# Mutating a nanobody against a DUF503 domain-containing protein

The target, a DUF503 domain-containing protein from an Acidobacteriota bacterium: MRSRVVTFSFRTDVSGERQDQILNEIAGWKQIEGASHLNRDAKLGLLQRLCYAYVSHDADTDDVVRRLNEFPEIETASEPPRRHL

The starting nanobody, numbered sequentially rather than by an antibody scheme: QVQLQESGGGLVQPGGSLRLSCTASESSFTIVLMGWYRQISGKERELVARILSDGSFTDYSDSVKGRFTITRDNTKNTVYLQMNSLKRGDTAVYYCNARAFLGIIEYDIWGQGTQVTVSS

All structures and effects here come from a prediction model, and real binding may differ.

## G103R and I105T

The starting nanobody is our template, meaning the best design so far. What happens when its CDR3 takes both G103R and I105T?

Result: The pair is predicted to weaken binding greatly. In the template, G103 grazes target L38, L47 and L50, while I105 packs against target P81 and R83. The mutant cannot be placed with confidence, so its contacts are unknown. A bulky, charged arginine may fit poorly among leucines, but either mutation could be responsible.

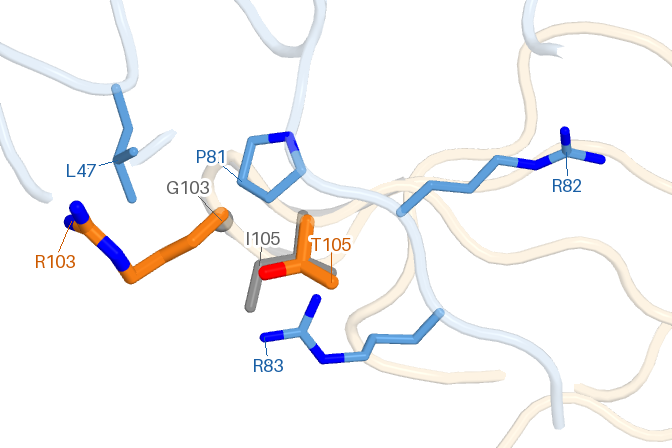
G103R and I105T laid onto the template's pose near target L47, P81, R82 and R83, with old side chains gray, new ones orange and target residues blue. Dashes in these pictures mark polar contacts in a single prediction; only those that persist from model to model count as bonds in the text.

## R50Y

How does the nanobody respond to tyrosine in place of arginine at CDR2 position 50?

Result: R50Y is predicted to weaken binding. R50 hydrogen-bonds to target Y54. The mutant docks differently, with Y50 lying against target L46, L47 and L50 and bonding to the backbone of L46. These new contacts apparently do not make up for the original arrangement.

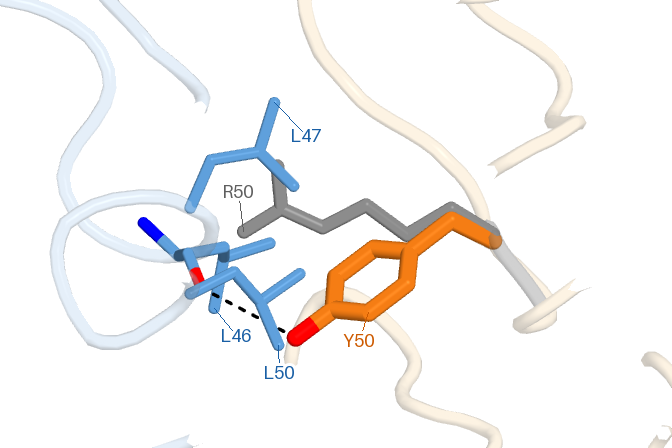
R50Y beside target L46, L47 and L50, with the old binder laid onto the new pose.

## R50Y and F57N

What if R50Y comes with a second CDR2 mutation, F57N?

Result: Weaker binding is predicted, and the template stays. The pose shifts again, putting Y50 against target L46 and L47, with a hydrogen bond to the L47 backbone. Whereas F57 rests on target E33 and Y54, the smaller, polar N57 only brushes target S9, L46, E75 and T76.

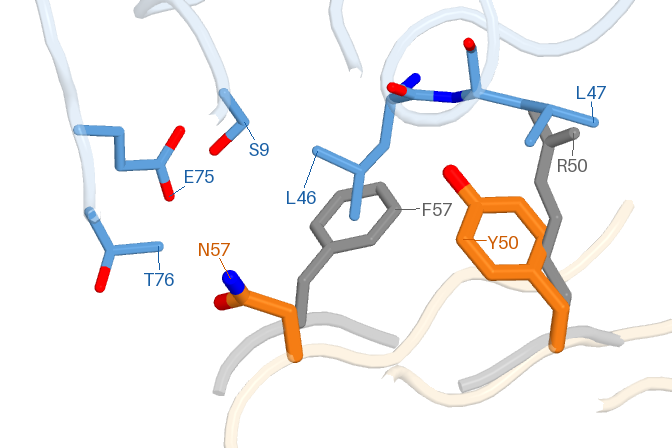
R50Y and F57N near target S9, L46, L47, E75 and T76, with the old binder laid onto the new pose.

## R99E

What does reversing a charge in CDR3 with R99E do?

Result: It is predicted to strengthen binding, and this mutant becomes the template. R99 hydrogen-bonds to target S3 but sits close to target R82, another positive charge. E99 gives up the S3 contact and forms a salt bridge with that arginine, while binder D108 gains a hydrogen bond to target H84. Relief of the repulsion is a likely reason for the gain.

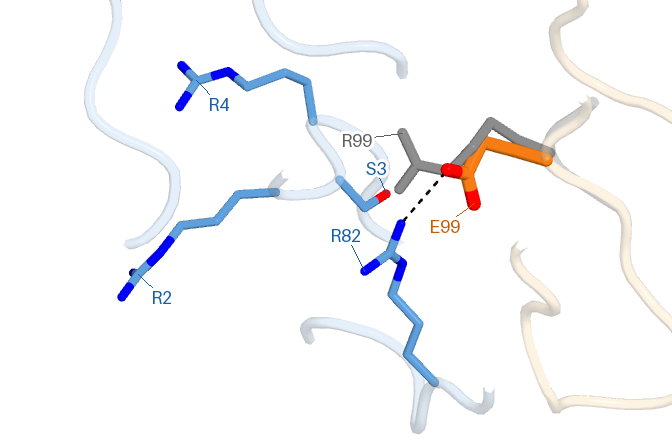
R99E with target R2, S3, R4 and R82.

## G103T

How does threonine compare with glycine at CDR3 position 103?

Result: G103T is predicted to weaken binding. Both residues only skim target L47 and L50, so the contacts offer no explanation. Glycine allows backbone angles that are difficult for other residues, and the loop may rely on that freedom.

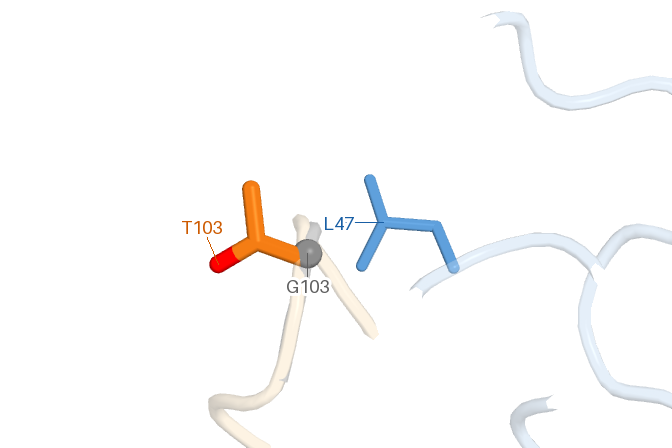
G103T next to target L47.

## Y107F

Y107F removes a hydroxyl group from a CDR3 ring. What is the effect?

Result: Predicted binding is essentially unchanged, and the template keeps Y107. Either ring lies against target R83 and L85, which suggests that the hydroxyl adds little.

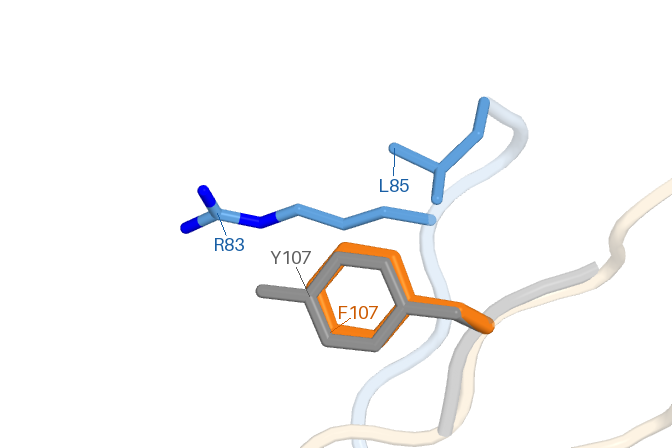
Y107F against target R83 and L85.

## F101W

What follows when F101W enlarges another aromatic side chain in CDR3?

Result: The model predicts much weaker binding. W101 covers the same target residues as F101: V5, T7, L38 and P80. Elsewhere, though, binder T30 leaves target L38, and binder R50 and F57 lose their hold on target Y54. R50 gains a salt bridge to target E33, but binder D59 also approaches that like charge. The larger ring may fit only by displacing the rest of the interface.

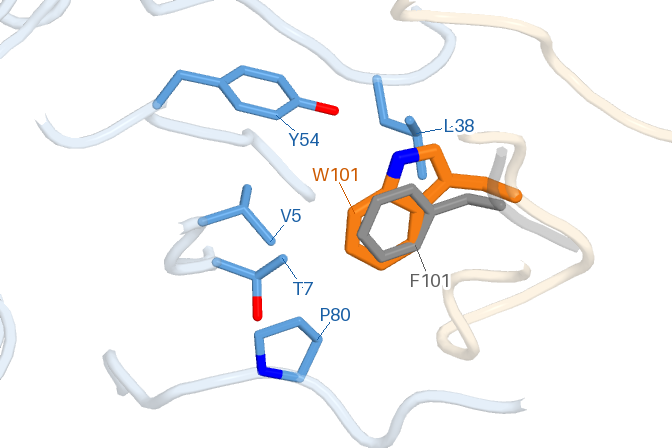
F101W among target V5, T7, L38, Y54 and P80.

## L52F

In CDR2, how does L52F, a ring in place of a branched chain, fare?

Result: This mutation is predicted to weaken binding sharply. L52 packs against target Y54, and F52 reaches target E33 and G34 as well. Yet binder R50 and F57 lose contact with target Y54, and framework Y37 leaves target M1. The added bulk seems to disturb its neighbors, so more contacts at one position need not mean a better interface.

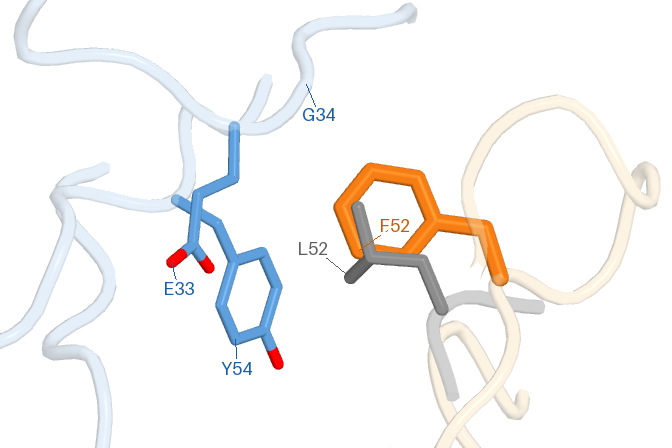
L52F with target E33, G34 and Y54.

## D54T and Y107W

What comes of pairing D54T in CDR2 with Y107W in CDR3?

Result: Together they are predicted to strengthen binding, and both enter the template. W107 keeps the tyrosine's contacts with target R83 and L85. D54 only grazes target Y52, while T54 also lightly meets target G34, A35 and S36.

Around it, binder L52 gains packing with target G34, binder S53 hydrogen-bonds to target Y52, and binder S56 bonds to the backbone of target E33. A neutral threonine may let CDR2 settle closer than aspartate does, although this mutant cannot separate the two mutations.

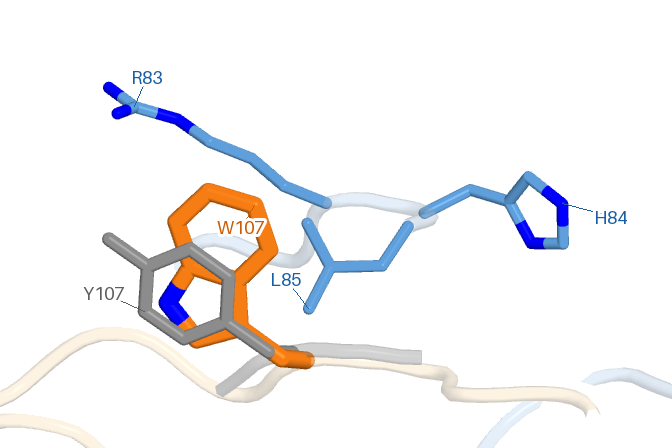
Y107W beside target R83, H84 and L85.

## E99Q and W107Y

What happens when E99Q neutralizes a CDR3 charge and W107Y restores the tyrosine?

Result: Binding is predicted to strengthen, making this the new template. Y107 packs where W107 did, on target R83 and L85. Q99 loses the salt bridge to target R82 and merely brushes target S3. Binder D108 also lets go of that arginine, but binder E106 now pairs with it, and binder I104 gains packing on target P81.

A salt bridge from position 99 thus appears dispensable. What glutamate and glutamine share is the absence of arginine's positive charge, though the credit here belongs to the pair of mutations.

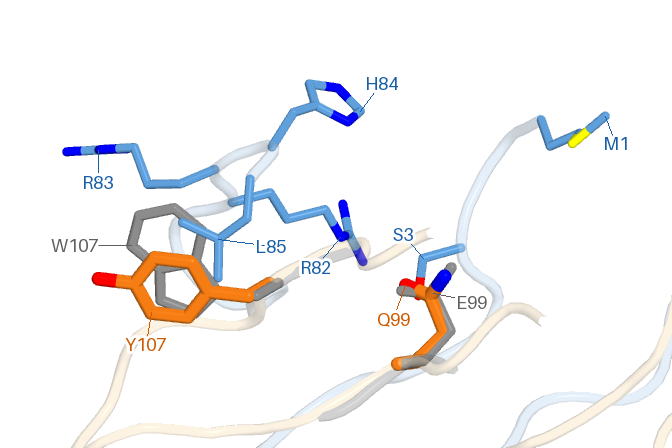
E99Q and W107Y with target M1, S3, R82, R83, H84 and L85.

## R50Y on the updated template

R50 now makes only slight contact with target Y54. How does R50Y behave in this setting?

Result: It is predicted to weaken binding severely. Y50 packs against target E33 and hydrogen-bonds to it, but binder L52 loses target G34, binder F57 loses target Y54, and binder I104 loses target P81. Every mutant carrying Y50 has fared worse, perhaps because a rigid ring fits this spot less well than flexible arginine.

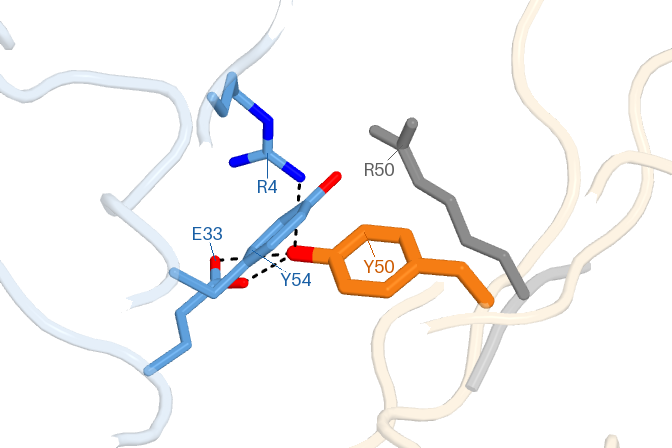
R50Y near target R4, E33 and Y54.

## D108P

What does proline do at position 108, toward the end of CDR3?

Result: D108P is predicted to weaken binding. D108 makes backbone-to-backbone hydrogen bonds with target R83 and L85 and also bonds to target H84. P108 packs against target R82 and H84 but makes none of those bonds. Proline has no backbone NH to donate, which probably disrupts the pairing with this stretch of the target.

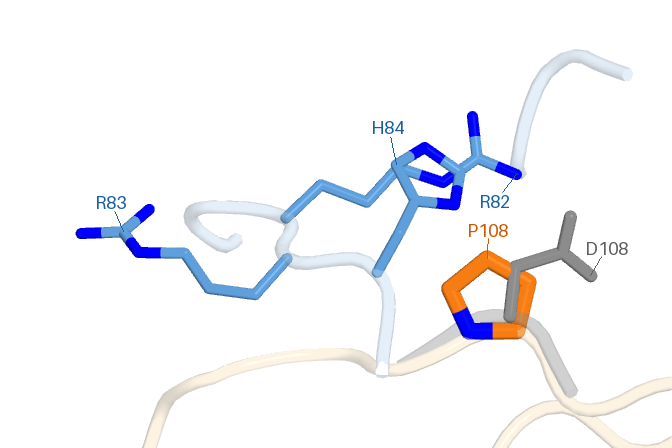
D108P alongside target R82, R83 and H84.

## T54S and F101V

How do two smaller side chains, from T54S in CDR2 and F101V in CDR3, affect the complex?

Result: A large loss of binding strength is predicted. F101 spans target V5, T7, L38 and P80, whereas V101 reaches only L38. S54 loses the light touch on target G34 and A35, and binder S53 no longer bonds to target Y52. Leaving the largely nonpolar patch under position 101 uncovered is a plausible cause, but T54S may contribute.

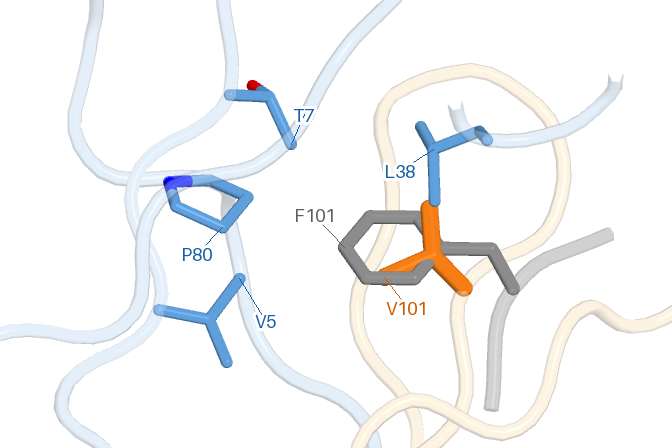
F101V with target V5, T7, L38 and P80.

## F57L and I105T

What is the outcome of combining F57L in CDR2 with I105T in CDR3?

Result: The combination is predicted to weaken binding. L57 keeps the phenylalanine's contacts with target E33 and Y54. T105 lies against target R82 and R83, where I105 lay against P81 and R83, and binder L52 slips off target G34. Both mutations trim nonpolar surface, and either might account for the loss.

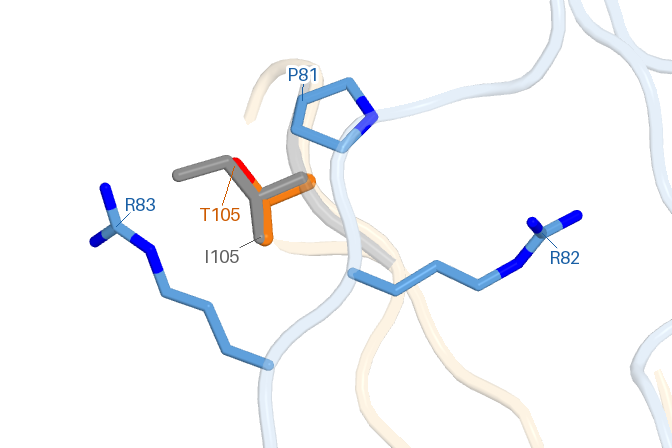
I105T near target P81, R82 and R83.

## L33R and F101L

Suppose CDR1 takes L33R while CDR3 takes F101L. What then?

Result: Predicted binding weakens greatly. R33 still packs on target Y54, and L101 retains all of the phenylalanine's partners while adding target Y52. However, binder S53 and S56 lose their hydrogen bonds to target Y52 and E33. The new charge at 33 or the altered shape at 101 may unsettle CDR2, and the contacts cannot tell us which.

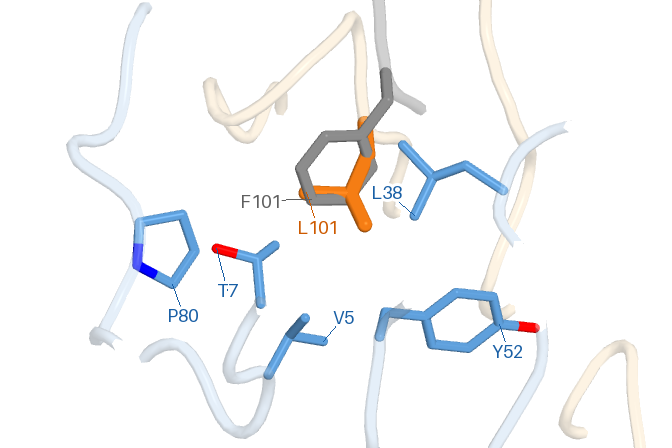
F101L among target V5, T7, L38, Y52 and P80.

## E106F and Y107W

How do the adjacent CDR3 mutations E106F and Y107W play out?

Result: They are predicted to weaken binding substantially. F106 preserves the glutamate's packing and its backbone bonds to target P81 and R83, but loses the hydrogen bond to target S3 and the salt bridge to target R82. W107 adds a contact with target H84, while binder F29 leaves target L85. Since an earlier template accommodated W107, the lost polar interactions at 106 are the likelier cause.

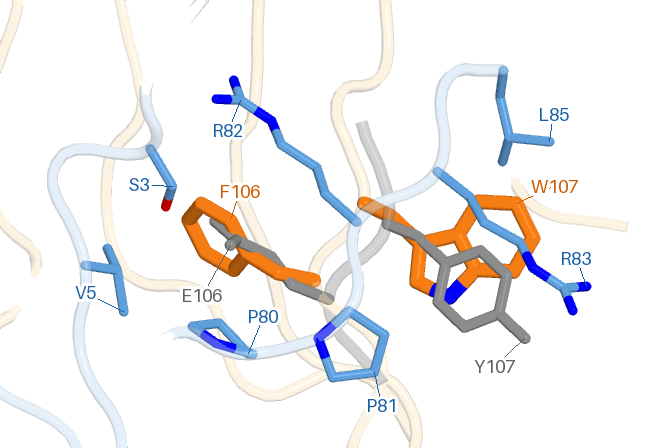
E106F and Y107W with target S3, V5, P80, P81, R82, R83 and L85.

## T30S and F57Y

What do T30S in CDR1 and F57Y in CDR2 do together?

Result: The prediction shows no real change in binding, and neither mutation is kept. S30 stays against target L38 and adds a hydrogen bond to its backbone, while Y57 rests on target E33 and Y54 as F57 does. Binder F29 loses target L85 and binder R50 nears the like charge of target R4, so small gains and losses may cancel.

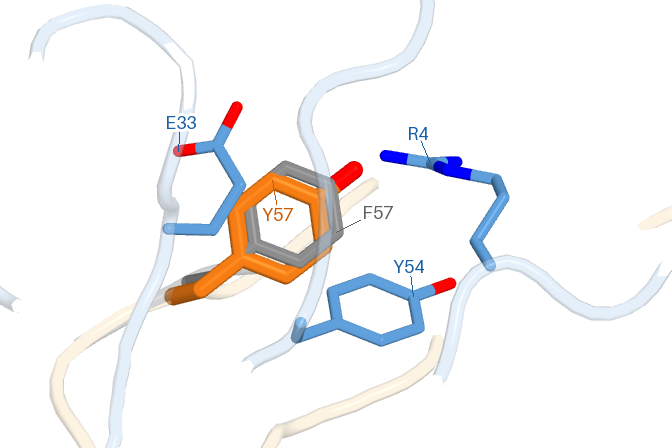
F57Y near target R4, E33 and Y54.

## T54D and Y107L

What if T54D returns aspartate to CDR2 while Y107L puts leucine in CDR3?

Result: This mutant is predicted to bind far more weakly. L107 still meets target R83 and L85, though binder F29 loses the latter. D54 grazes only target Y52, and the hydrogen bonds from binder S53 and S56 disappear. These are the bonds that arrived with T54, which supports a role for threonine, although losing the ring at 107 could also matter.

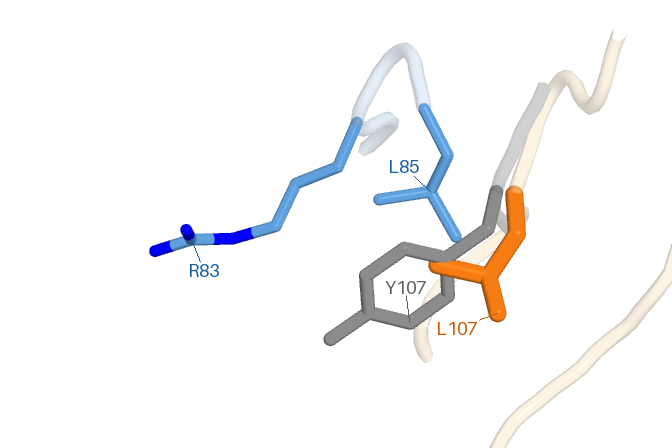
Y107L against target R83 and L85.

## F57D

How does an acidic side chain, introduced by F57D, suit CDR2?

Result: F57D is predicted to weaken binding markedly. The packing of F57 against target E33 and Y54 is gone, and D57 places a negative charge near that same glutamate. Binder S53 and S56 also lose their hydrogen bonds. Binder R50 gains a salt bridge to target E33, but this seemingly cannot offset the repulsion and the missing ring.

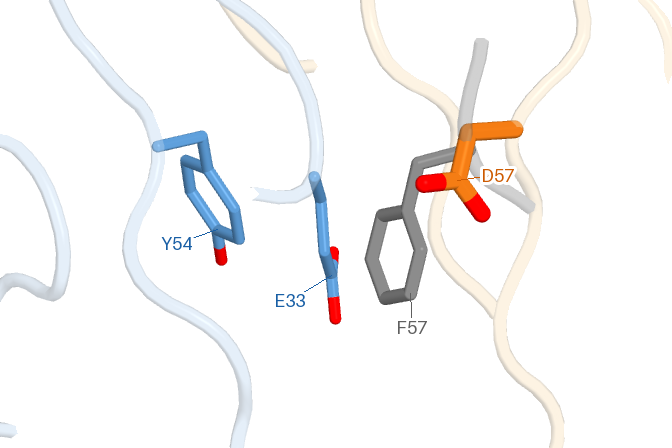
F57D beside target E33 and Y54.

## What this target wants from a binder

The best design is the template obtained with E99Q and W107Y: QVQLQESGGGLVQPGGSLRLSCTASESSFTIVLMGWYRQISGKERELVARILSTGSFTDYSDSVKGRFTITRDNTKNTVYLQMNSLKRGDTAVYYCNAQAFLGIIEYDIWGQGTQVTVSS

It differs from the start only by D54T and R99Q. It is predicted to bind much more strongly, and its interface is modelled with confidence.

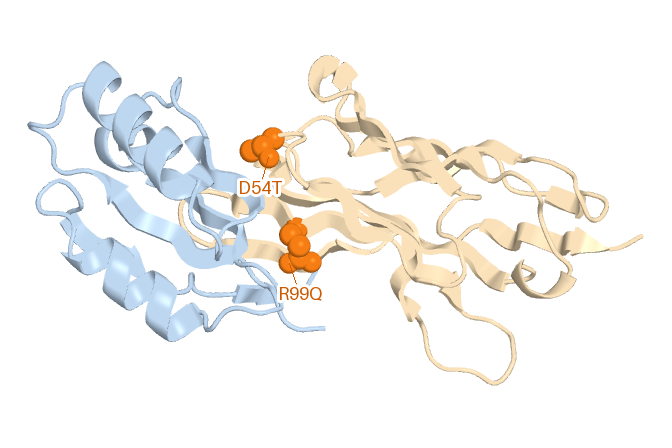
The whole final complex, with the target pale blue, the binder pale orange and the side chains that differ from the start as orange spheres.

The predictions favor a CDR3 that runs along target P81 to L85, held by backbone hydrogen bonds from binder E106 and D108. Glutamate suits 106, where it reaches target S3 and R82, and a neutral glutamine suits 99. Phenylalanine is the preferred cover at 101 for target V5, T7, L38 and P80. Glycine at 103 and isoleucine at 105 are best retained, and 107 accepts any of the aromatic rings tried against target R83 and L85.

On the other side of the interface, the predictions favor binder L33, L52 and an aromatic residue at 57 packed around target Y54, with arginine kept at 50. Threonine at binder position 54 accompanies the hydrogen bonds from binder S53 and S56 to target Y52 and E33.

They argue against a positive charge at 99 near target R82, a negative charge at 57 near target E33, proline at 108, and larger or more rigid side chains at 50, 52, 101 and 103. A mutation that adds contacts locally can still cost more by dislodging its neighbors.